Interviewer: A lone tryptophan sits beside a patch of phenylalanines on the strands of our target, probable cold shock protein A.

The target sequence is: MAQGIVKWFNGEKGFGFIAPDDGTPDVFVHYSEISGNGYKSLDENQRVEFEVGQGQKGPQATNVRAV

The starting design, a helical minibinder of 78 residues, is: SLEELRRLLEELERLLKELIEAARRAGIDSPNIRLSASVARELIEDIRRRGVRERDRRDMEKFIEFFRNLIEMIERSQ

Predicted complex (target, then binder):
Amino acid sequence: MAQGIVKWFNGEKGFGFIAPDDGTPDVFVHYSEISGNGYKSLDENQRVEFEVGQGQKGPQATNVRAV
Amino acid sequence: SLEELRRLLEELERLLKELIEAARRAGIDSPNIRLSASVARELIEDIRRRGVRERDRRDMEKFIEFFRNLIEMIERSQ
Repeated sequence: MAQGIVKWFNGEKGFGFIAPDDGTPDVFVHYSEISGNGYKSLDENQRVEFEVGQGQKGPQATNVRAV
Repeated sequence: SLEELRRLLEELERLLKELIEAARRAGIDSPNIRLSASVARELIEDIRRRGVRERDRRDMEKFIEFFRNLIEMIERSQ
């Protein structure tokens, strides 16, 4: 489980970018990866928790949720 | 200006092609690269069909920044 800050999110088109806390490359997020009961959207500068893929793959954000 | 917006679109398309090639050369096949490329490709096609507008600027600028950084990272790892 990783954390980061949303650099940008386009709520109308459902995509955005997260800057991970550990300094690894920014990751792309699609609205289909946002989990939870509430909004399928993120805000710029919002802190998020997300799953990194199987550890050996490049940047991959799934199960993204606001914290 | 419209000319500036068209230049952004051309740059985005160029970077998308470069990203795909850079990833191929490095042997990288990340779902996140594939997903972001797919979304960018659809965006480019939609803009081409309807014509670029000022509201496309931020989307194009953010993808351009993302792709530039990602390409640089891939090339540095080589």

How do they meet?

Designer: All structures and outcomes here are computed predictions, not measurements. The binder's second and third helices cover the target's Trp8, Phe15, Phe17 and Phe28. Each round mutates the current lead, the best binder design so far.

Interviewer: If we swap in Val39Met, does the binder hold on any differently?

Designer: Not really; predicted binding is about the same, so Val39 stays. On helix 2, either side chain rests against target Phe15 and Phe28. The longer methionine finds no new partner, and binder Leu35 loses touch with target His30.

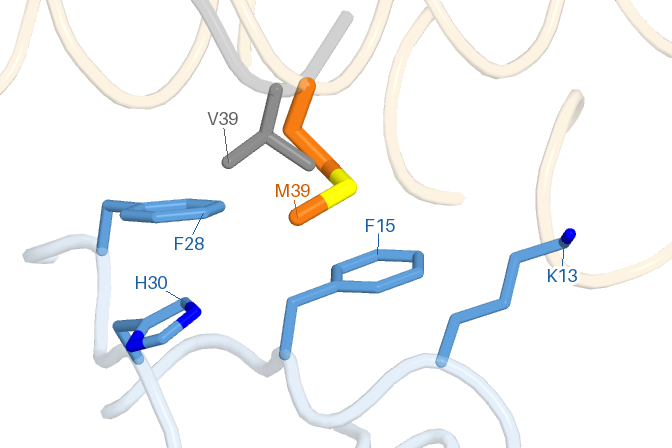
Val39Met, with the old side chain gray, the new one orange, and target residues including Phe15 and Phe28 blue. Throughout, dashed lines are the polar contacts of just the one model drawn; a bond that most other predictions lack is treated as absent in the text.

Interviewer: True or false: Pro31Ile would outperform the current lead.

Designer: False, they are predicted to tie, and Pro31 remains. Isoleucine meets target Gln60 from helix 2 just as proline does, while binder Asn32 loses its contact with that glutamine.

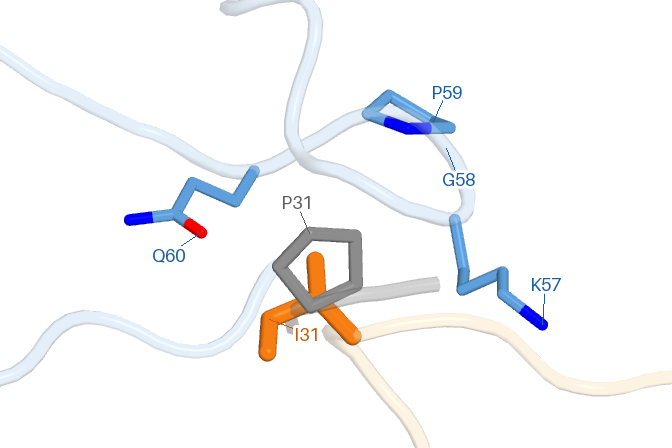
Pro31Ile beside target Pro59 and Gln60.

Interviewer: Does Asn32Glu/Arg58Lys leave binding intact?

Designer: Yes, and predicted binding improves, so both carry forward. Position 32 on helix 2 still touches target Pro59 and Gln60, and position 58 on helix 3 still touches target Trp8. Elsewhere, binder Phe66 and Leu70 gain target Pro59 and binder Asp59 settles against target Asn10, though binder Leu43 leaves target Lys13. The helices may sit more snugly, but neither mutation can be credited alone.

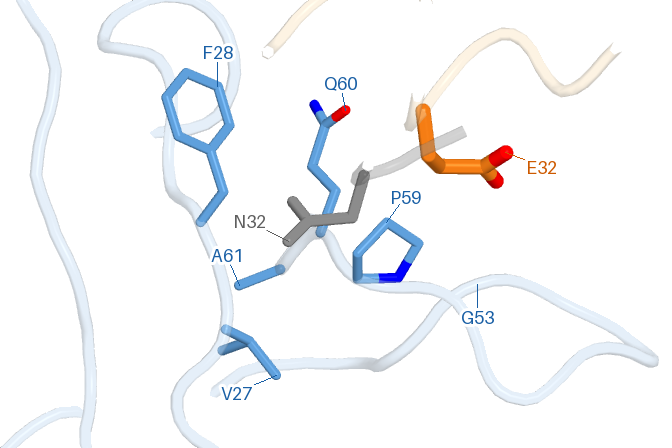
Asn32Glu near target Pro59 and Gln60.

Interviewer: What verdict would you give Asp59Glu?

Designer: Unfavourable; predicted binding falls sharply. Asp59, on helix 3, hydrogen-bonds to target Trp8 and Asn10 and touches Phe15, whereas the variant cannot be placed reliably. The charge is unchanged, so glutamate's extra methylene probably pushes the carboxylate out of position. Asp59 stays.

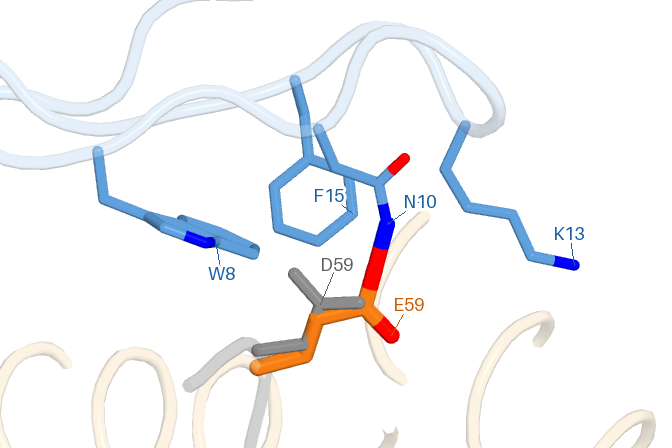
Asp59Glu with target Trp8, Asn10 and Phe15.

Interviewer: Does swapping in Val39Ile/Phe63Arg change the binder's hold?

Designer: Yes, the modelled hold is far weaker, and the pair is dropped. Phe63, on helix 3, nestles among target Phe15, Phe17 and Phe28, with binder Val39 alongside. No dependable complex emerges for the variant. Burying a charge among those rings is plausibly costly, though the bulkier isoleucine may contribute.

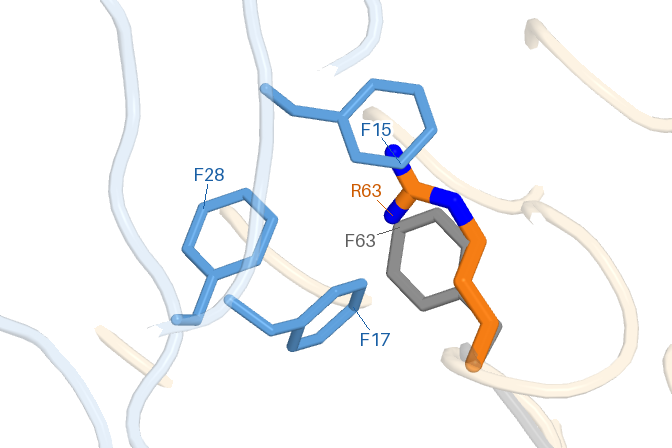
Phe63Arg, laid onto the earlier design's pose, with target Phe15, Phe17 and Phe28.

Interviewer: True or false: Phe63Val would beat the current lead.

Designer: False, it is predicted to do far worse, with no trustworthy placement. This time the loss belongs to position 63 alone. Valine is hydrophobic too, but presumably too short to replace a ring against the target's phenylalanines. Phe63 is retained.

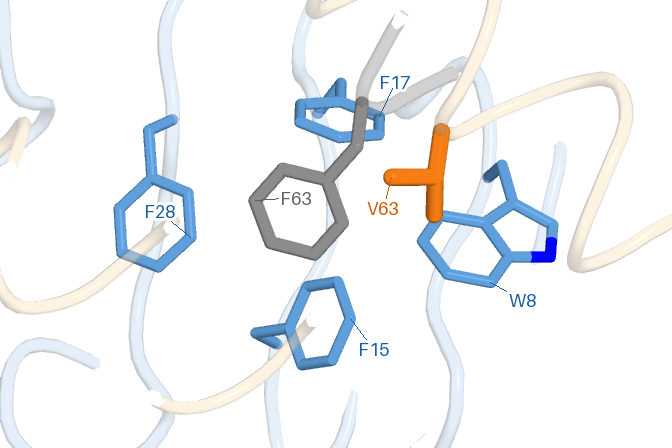
Phe63Val facing target Phe15, Phe17 and Phe28.

Interviewer: Does Asp46Ala/Lys62Glu/Phe63His leave binding intact?

Designer: No, it severely impairs predicted binding, and none is kept. In the current lead, Asp46 on helix 2 forms a salt bridge with target Lys13, and Lys62 on helix 3 lies against target Trp8 and Phe17. The variant, whose placement is uncertain, removes the first charge, reverses the second and puts a smaller, polar ring at 63. Any of these could hurt.

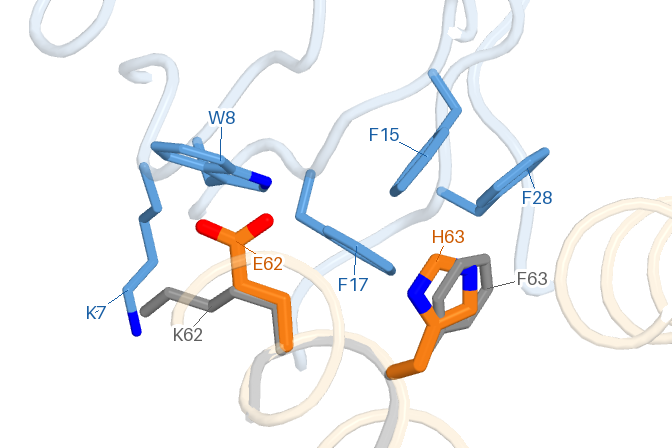
Lys62Glu/Phe63His, overlaid on the earlier pose, with target Lys7, Trp8, Phe15, Phe17 and Phe28.

Interviewer: What is your verdict on Lys62His?

Designer: Favourable; predicted binding rises, making this the current lead. Lysine holds its positive charge near target Lys7. Histidine, mostly neutral, packs against that lysine while keeping target Trp8 and Phe17, and binder Leu43 regains target Lys13. Less repulsion and a ring suited to aromatic neighbours are likely reasons.

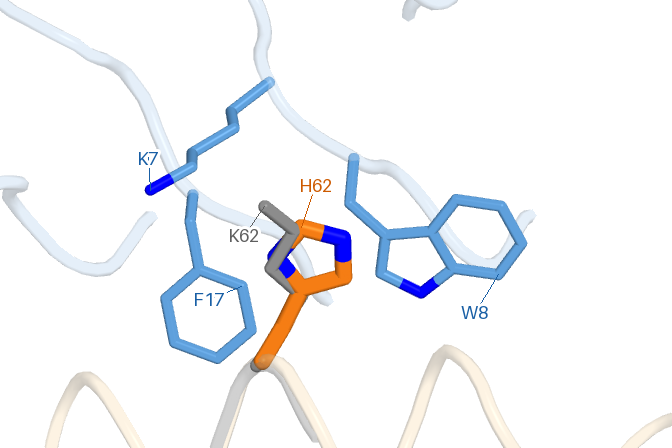
Lys62His with target Lys7, Trp8 and Phe17.

Interviewer: With Ser36Val/Phe66Arg, does the binder hold on differently?

Designer: Yes, it is expected to lose much of its hold, so both are discarded. Ser36 on helix 2 touches target Phe28, while Phe66 on helix 3 spans target Phe17, Asp26, Val27, Phe28 and Pro59. The variant finds no convincing fit. Arginine probably suits that largely nonpolar surface poorly, but its effect is not isolated.

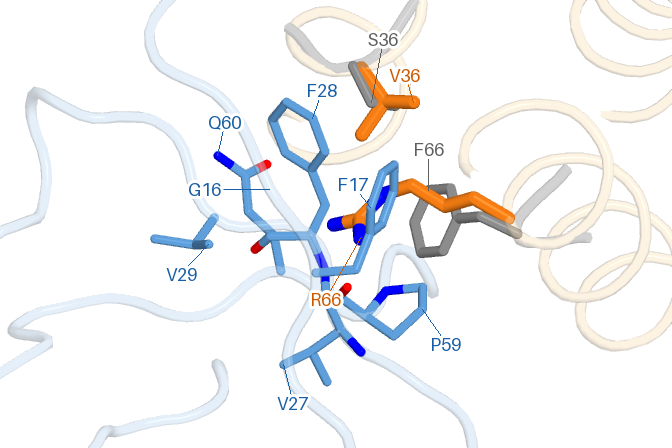
Ser36Val/Phe66Arg, superimposed on the earlier pose, with target Phe17, Val27, Phe28 and Pro59.

Interviewer: True or false: Ile44Val/Glu65Arg would outperform the current lead.

Designer: True, it is predicted to bind better, and both are adopted. The contacts don't explain why. Position 44 on helix 2 has no lasting target contact either way. On helix 3, Arg65 sheds glutamate's repulsion with target Asp26, but turns a salt bridge with target Lys7 into a meeting of like charges.

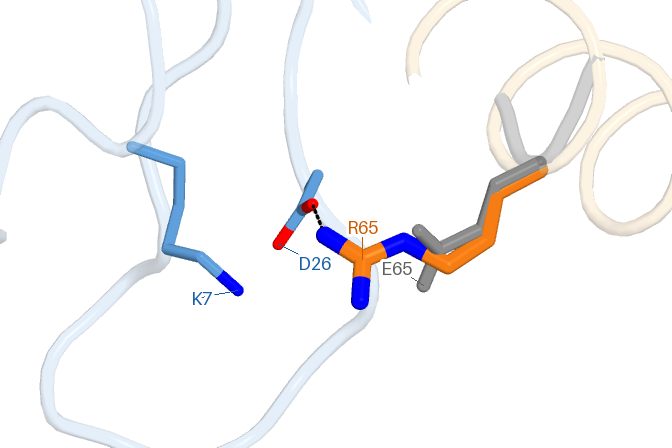
Glu65Arg near target Lys7 and Asp26.

Interviewer: Does Lys58Met/Arg65His leave binding intact?

Designer: No, predicted binding weakens, so the current lead stands. Methionine keeps lysine's contact with target Trp8, while His65 only grazes target Lys7 and Asp26. Easing the repulsion with Lys7 might have helped, so the cause is unclear.

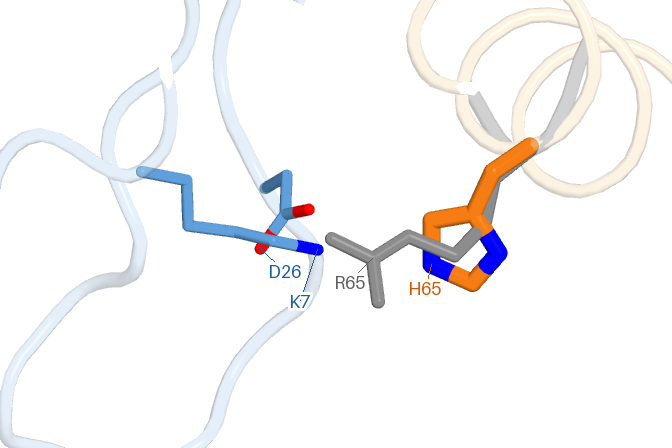
Arg65His with target Lys7 and Asp26.

Interviewer: What verdict does Ala23Leu/Leu35Phe/Arg65Glu get?

Designer: Neutral; predicted binding is flat, and nothing carries forward. Position 23 on helix 1 stays off the interface. On helix 2, Phe35 meets target Phe28 and His30 as leucine does. Glu65 recovers both its salt bridge to target Lys7 and its repulsion with target Asp26, while binder Leu43 loses target Lys13.

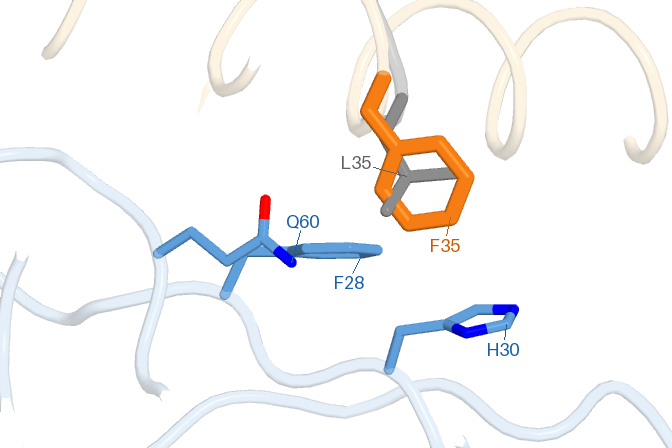
Leu35Phe beside target Phe28, His30 and Gln60.

Interviewer: If we swap in Leu35Ile/Phe63Tyr, does the hold change?

Designer: Yes, the predicted hold is much poorer, and neither is kept. Leu35 and Phe63 both lean on target Phe28 and its neighbours, but the variant has no reliable bound arrangement. Tyrosine's hydroxyl may be unwelcome among the rings, or isoleucine's branching may fit badly.

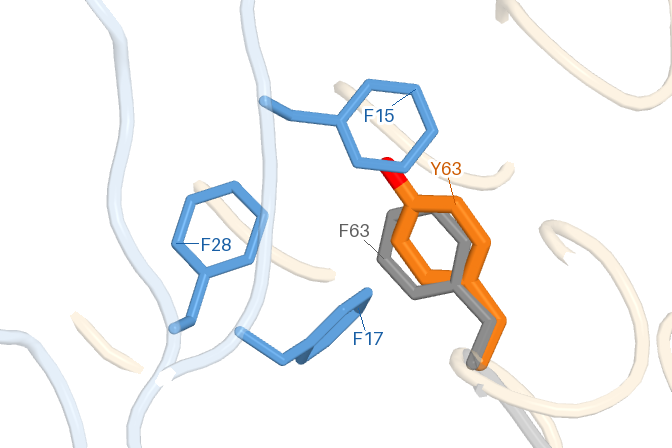
Phe63Tyr, laid onto the earlier pose, with target Phe15, Phe17 and Phe28.

Interviewer: True or false: His62Asn would beat the current lead.

Designer: False, it is expected to underperform, so His62 stays. Asparagine keeps target Trp8 and Phe17 but loses Lys7. That suggests histidine's ring offers something beyond simply lacking a charge.

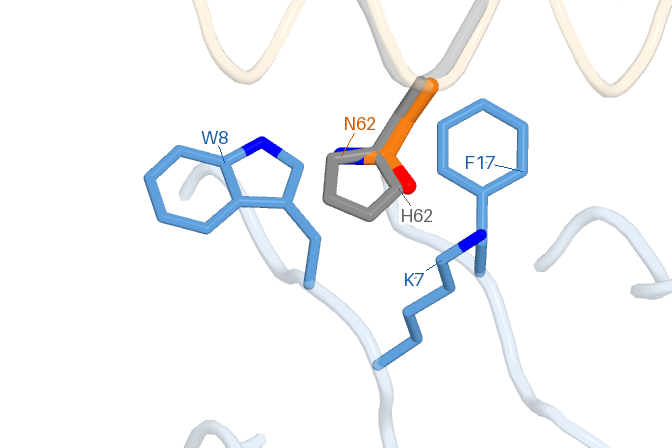
His62Asn with target Lys7, Trp8 and Phe17.

Interviewer: Does Glu72Ala leave binding intact?

Designer: Yes, predicted binding is essentially untouched. Neither side chain at this helix 3 position consistently reaches the target, and Glu72 remains.

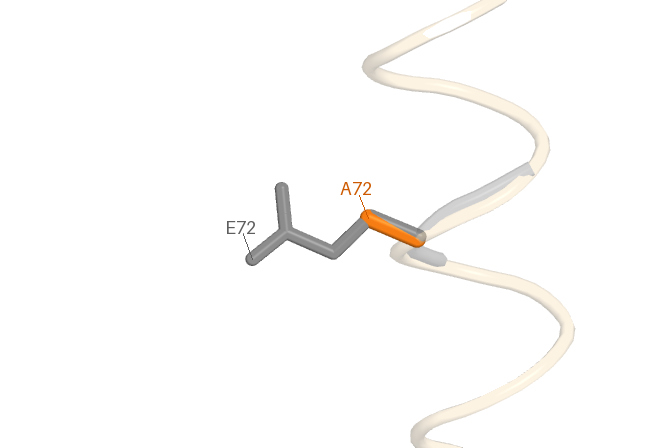
Glu72Ala, with no target residue near enough to draw.

Interviewer: What verdict would you give Asp46Ile/Arg65Gly?

Designer: Unfavourable; computed binding drops steeply, and the pair is set aside. Ile46 merely brushes target Lys13, losing the salt bridge, and Gly65 has no stable target contact, although binder Phe66 gains target Asp26. The missing bridge could be responsible, as could glycine's tendency to loosen a helix.

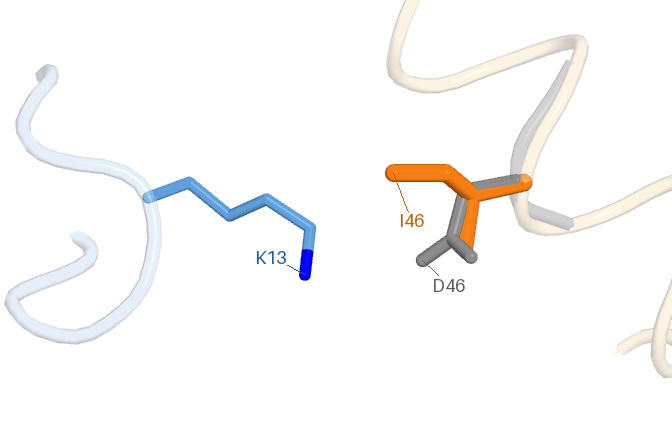
Asp46Ile beside target Lys13.

Interviewer: Would Leu35Phe/Phe63Lys hold the target any differently?

Designer: Yes, far more weakly in the prediction, so the current lead is unchanged. The aromatic packing around Phe63 gives way to an uncertain placement. Since Phe35 appears in an earlier tie, suspicion falls on lysine's charge amid the target's phenylalanines.

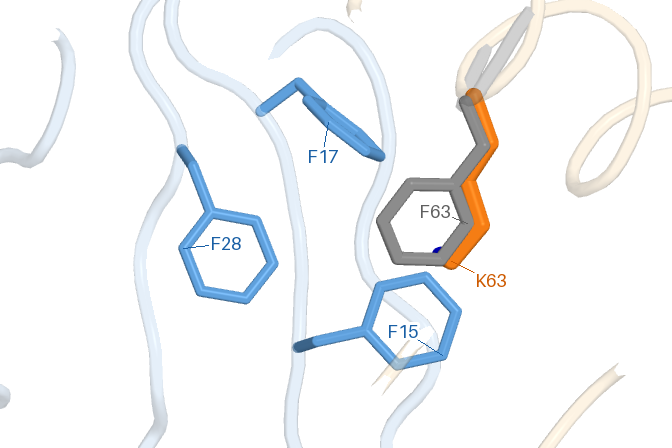
Phe63Lys, overlaid on the earlier pose, with target Phe15, Phe17 and Phe28.

Interviewer: True or false: Leu35Phe/Ser36Ile/Met60Leu would outperform the current lead.

Designer: True, predicted binding improves, and all are kept. Phe35 retains target Phe28 and His30 and adds Gln60. Ile36 retains target Phe28 and adds Pro59, while binder Phe66 picks up target Asp26. Position 60 on helix 3 stays off the interface. Broader nonpolar coverage is a plausible reason, though the mutations share the credit.

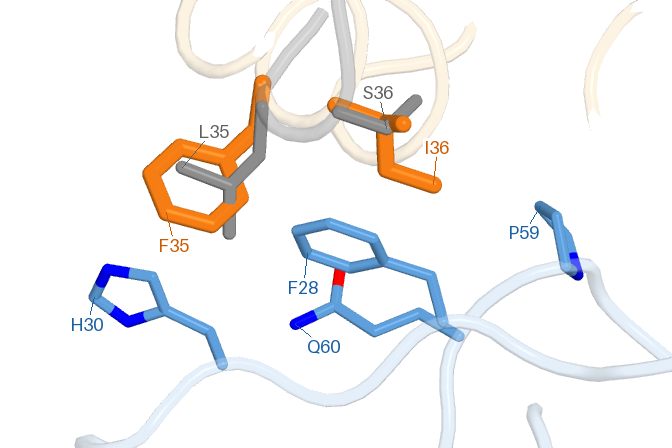
Leu35Phe/Ser36Ile with target Phe28, His30, Pro59 and Gln60.

Interviewer: Which design is best overall?

Designer: That one, carrying Asn32Glu/Leu35Phe/Ser36Ile/Ile44Val/Arg58Lys/Met60Leu/Lys62His/Glu65Arg. It is predicted to bind far better than the start, with a confidently modelled interface.

Its sequence is: SLEELRRLLEELERLLKELIEAARRAGIDSPEIRFIASVARELVEDIRRRGVRERDRKDLEHFIRFFRNLIEMIERSQ

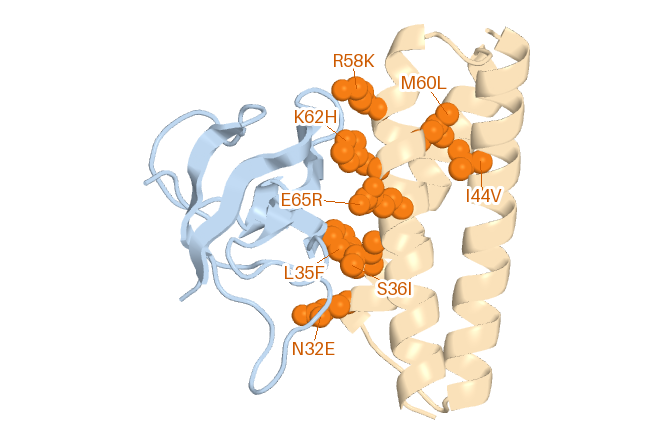
The final complex, with the target pale blue, the binder pale orange and side chains that differ from the start as orange spheres.

Interviewer: So what does this target want from a binder?

Designer: The predictions favour an aromatic centre, with binder Phe63 and Phe66 covering the target's phenylalanines and binder Val39 beside them. Every variant replacing either ring fares far worse, though only Phe63Val tests a ring alone.

Around that centre, they favour a short aspartate at binder position 59 for target Trp8 and Asn10, and histidine at 62 against target Lys7, Trp8 and Phe17. Less certainly, because the mutations come in groups, they favour an acid at binder position 46 for target Lys13, and bulky nonpolar side chains at 35 and 36 reaching from target Phe28 towards Pro59 and Gln60.

They argue against small or charged residues in the aromatic centre, a longer acid at 59 and possibly glycine within helix 3. Nor is every salt bridge worth protecting: the best predicted design does without the one from binder position 65 to target Lys7.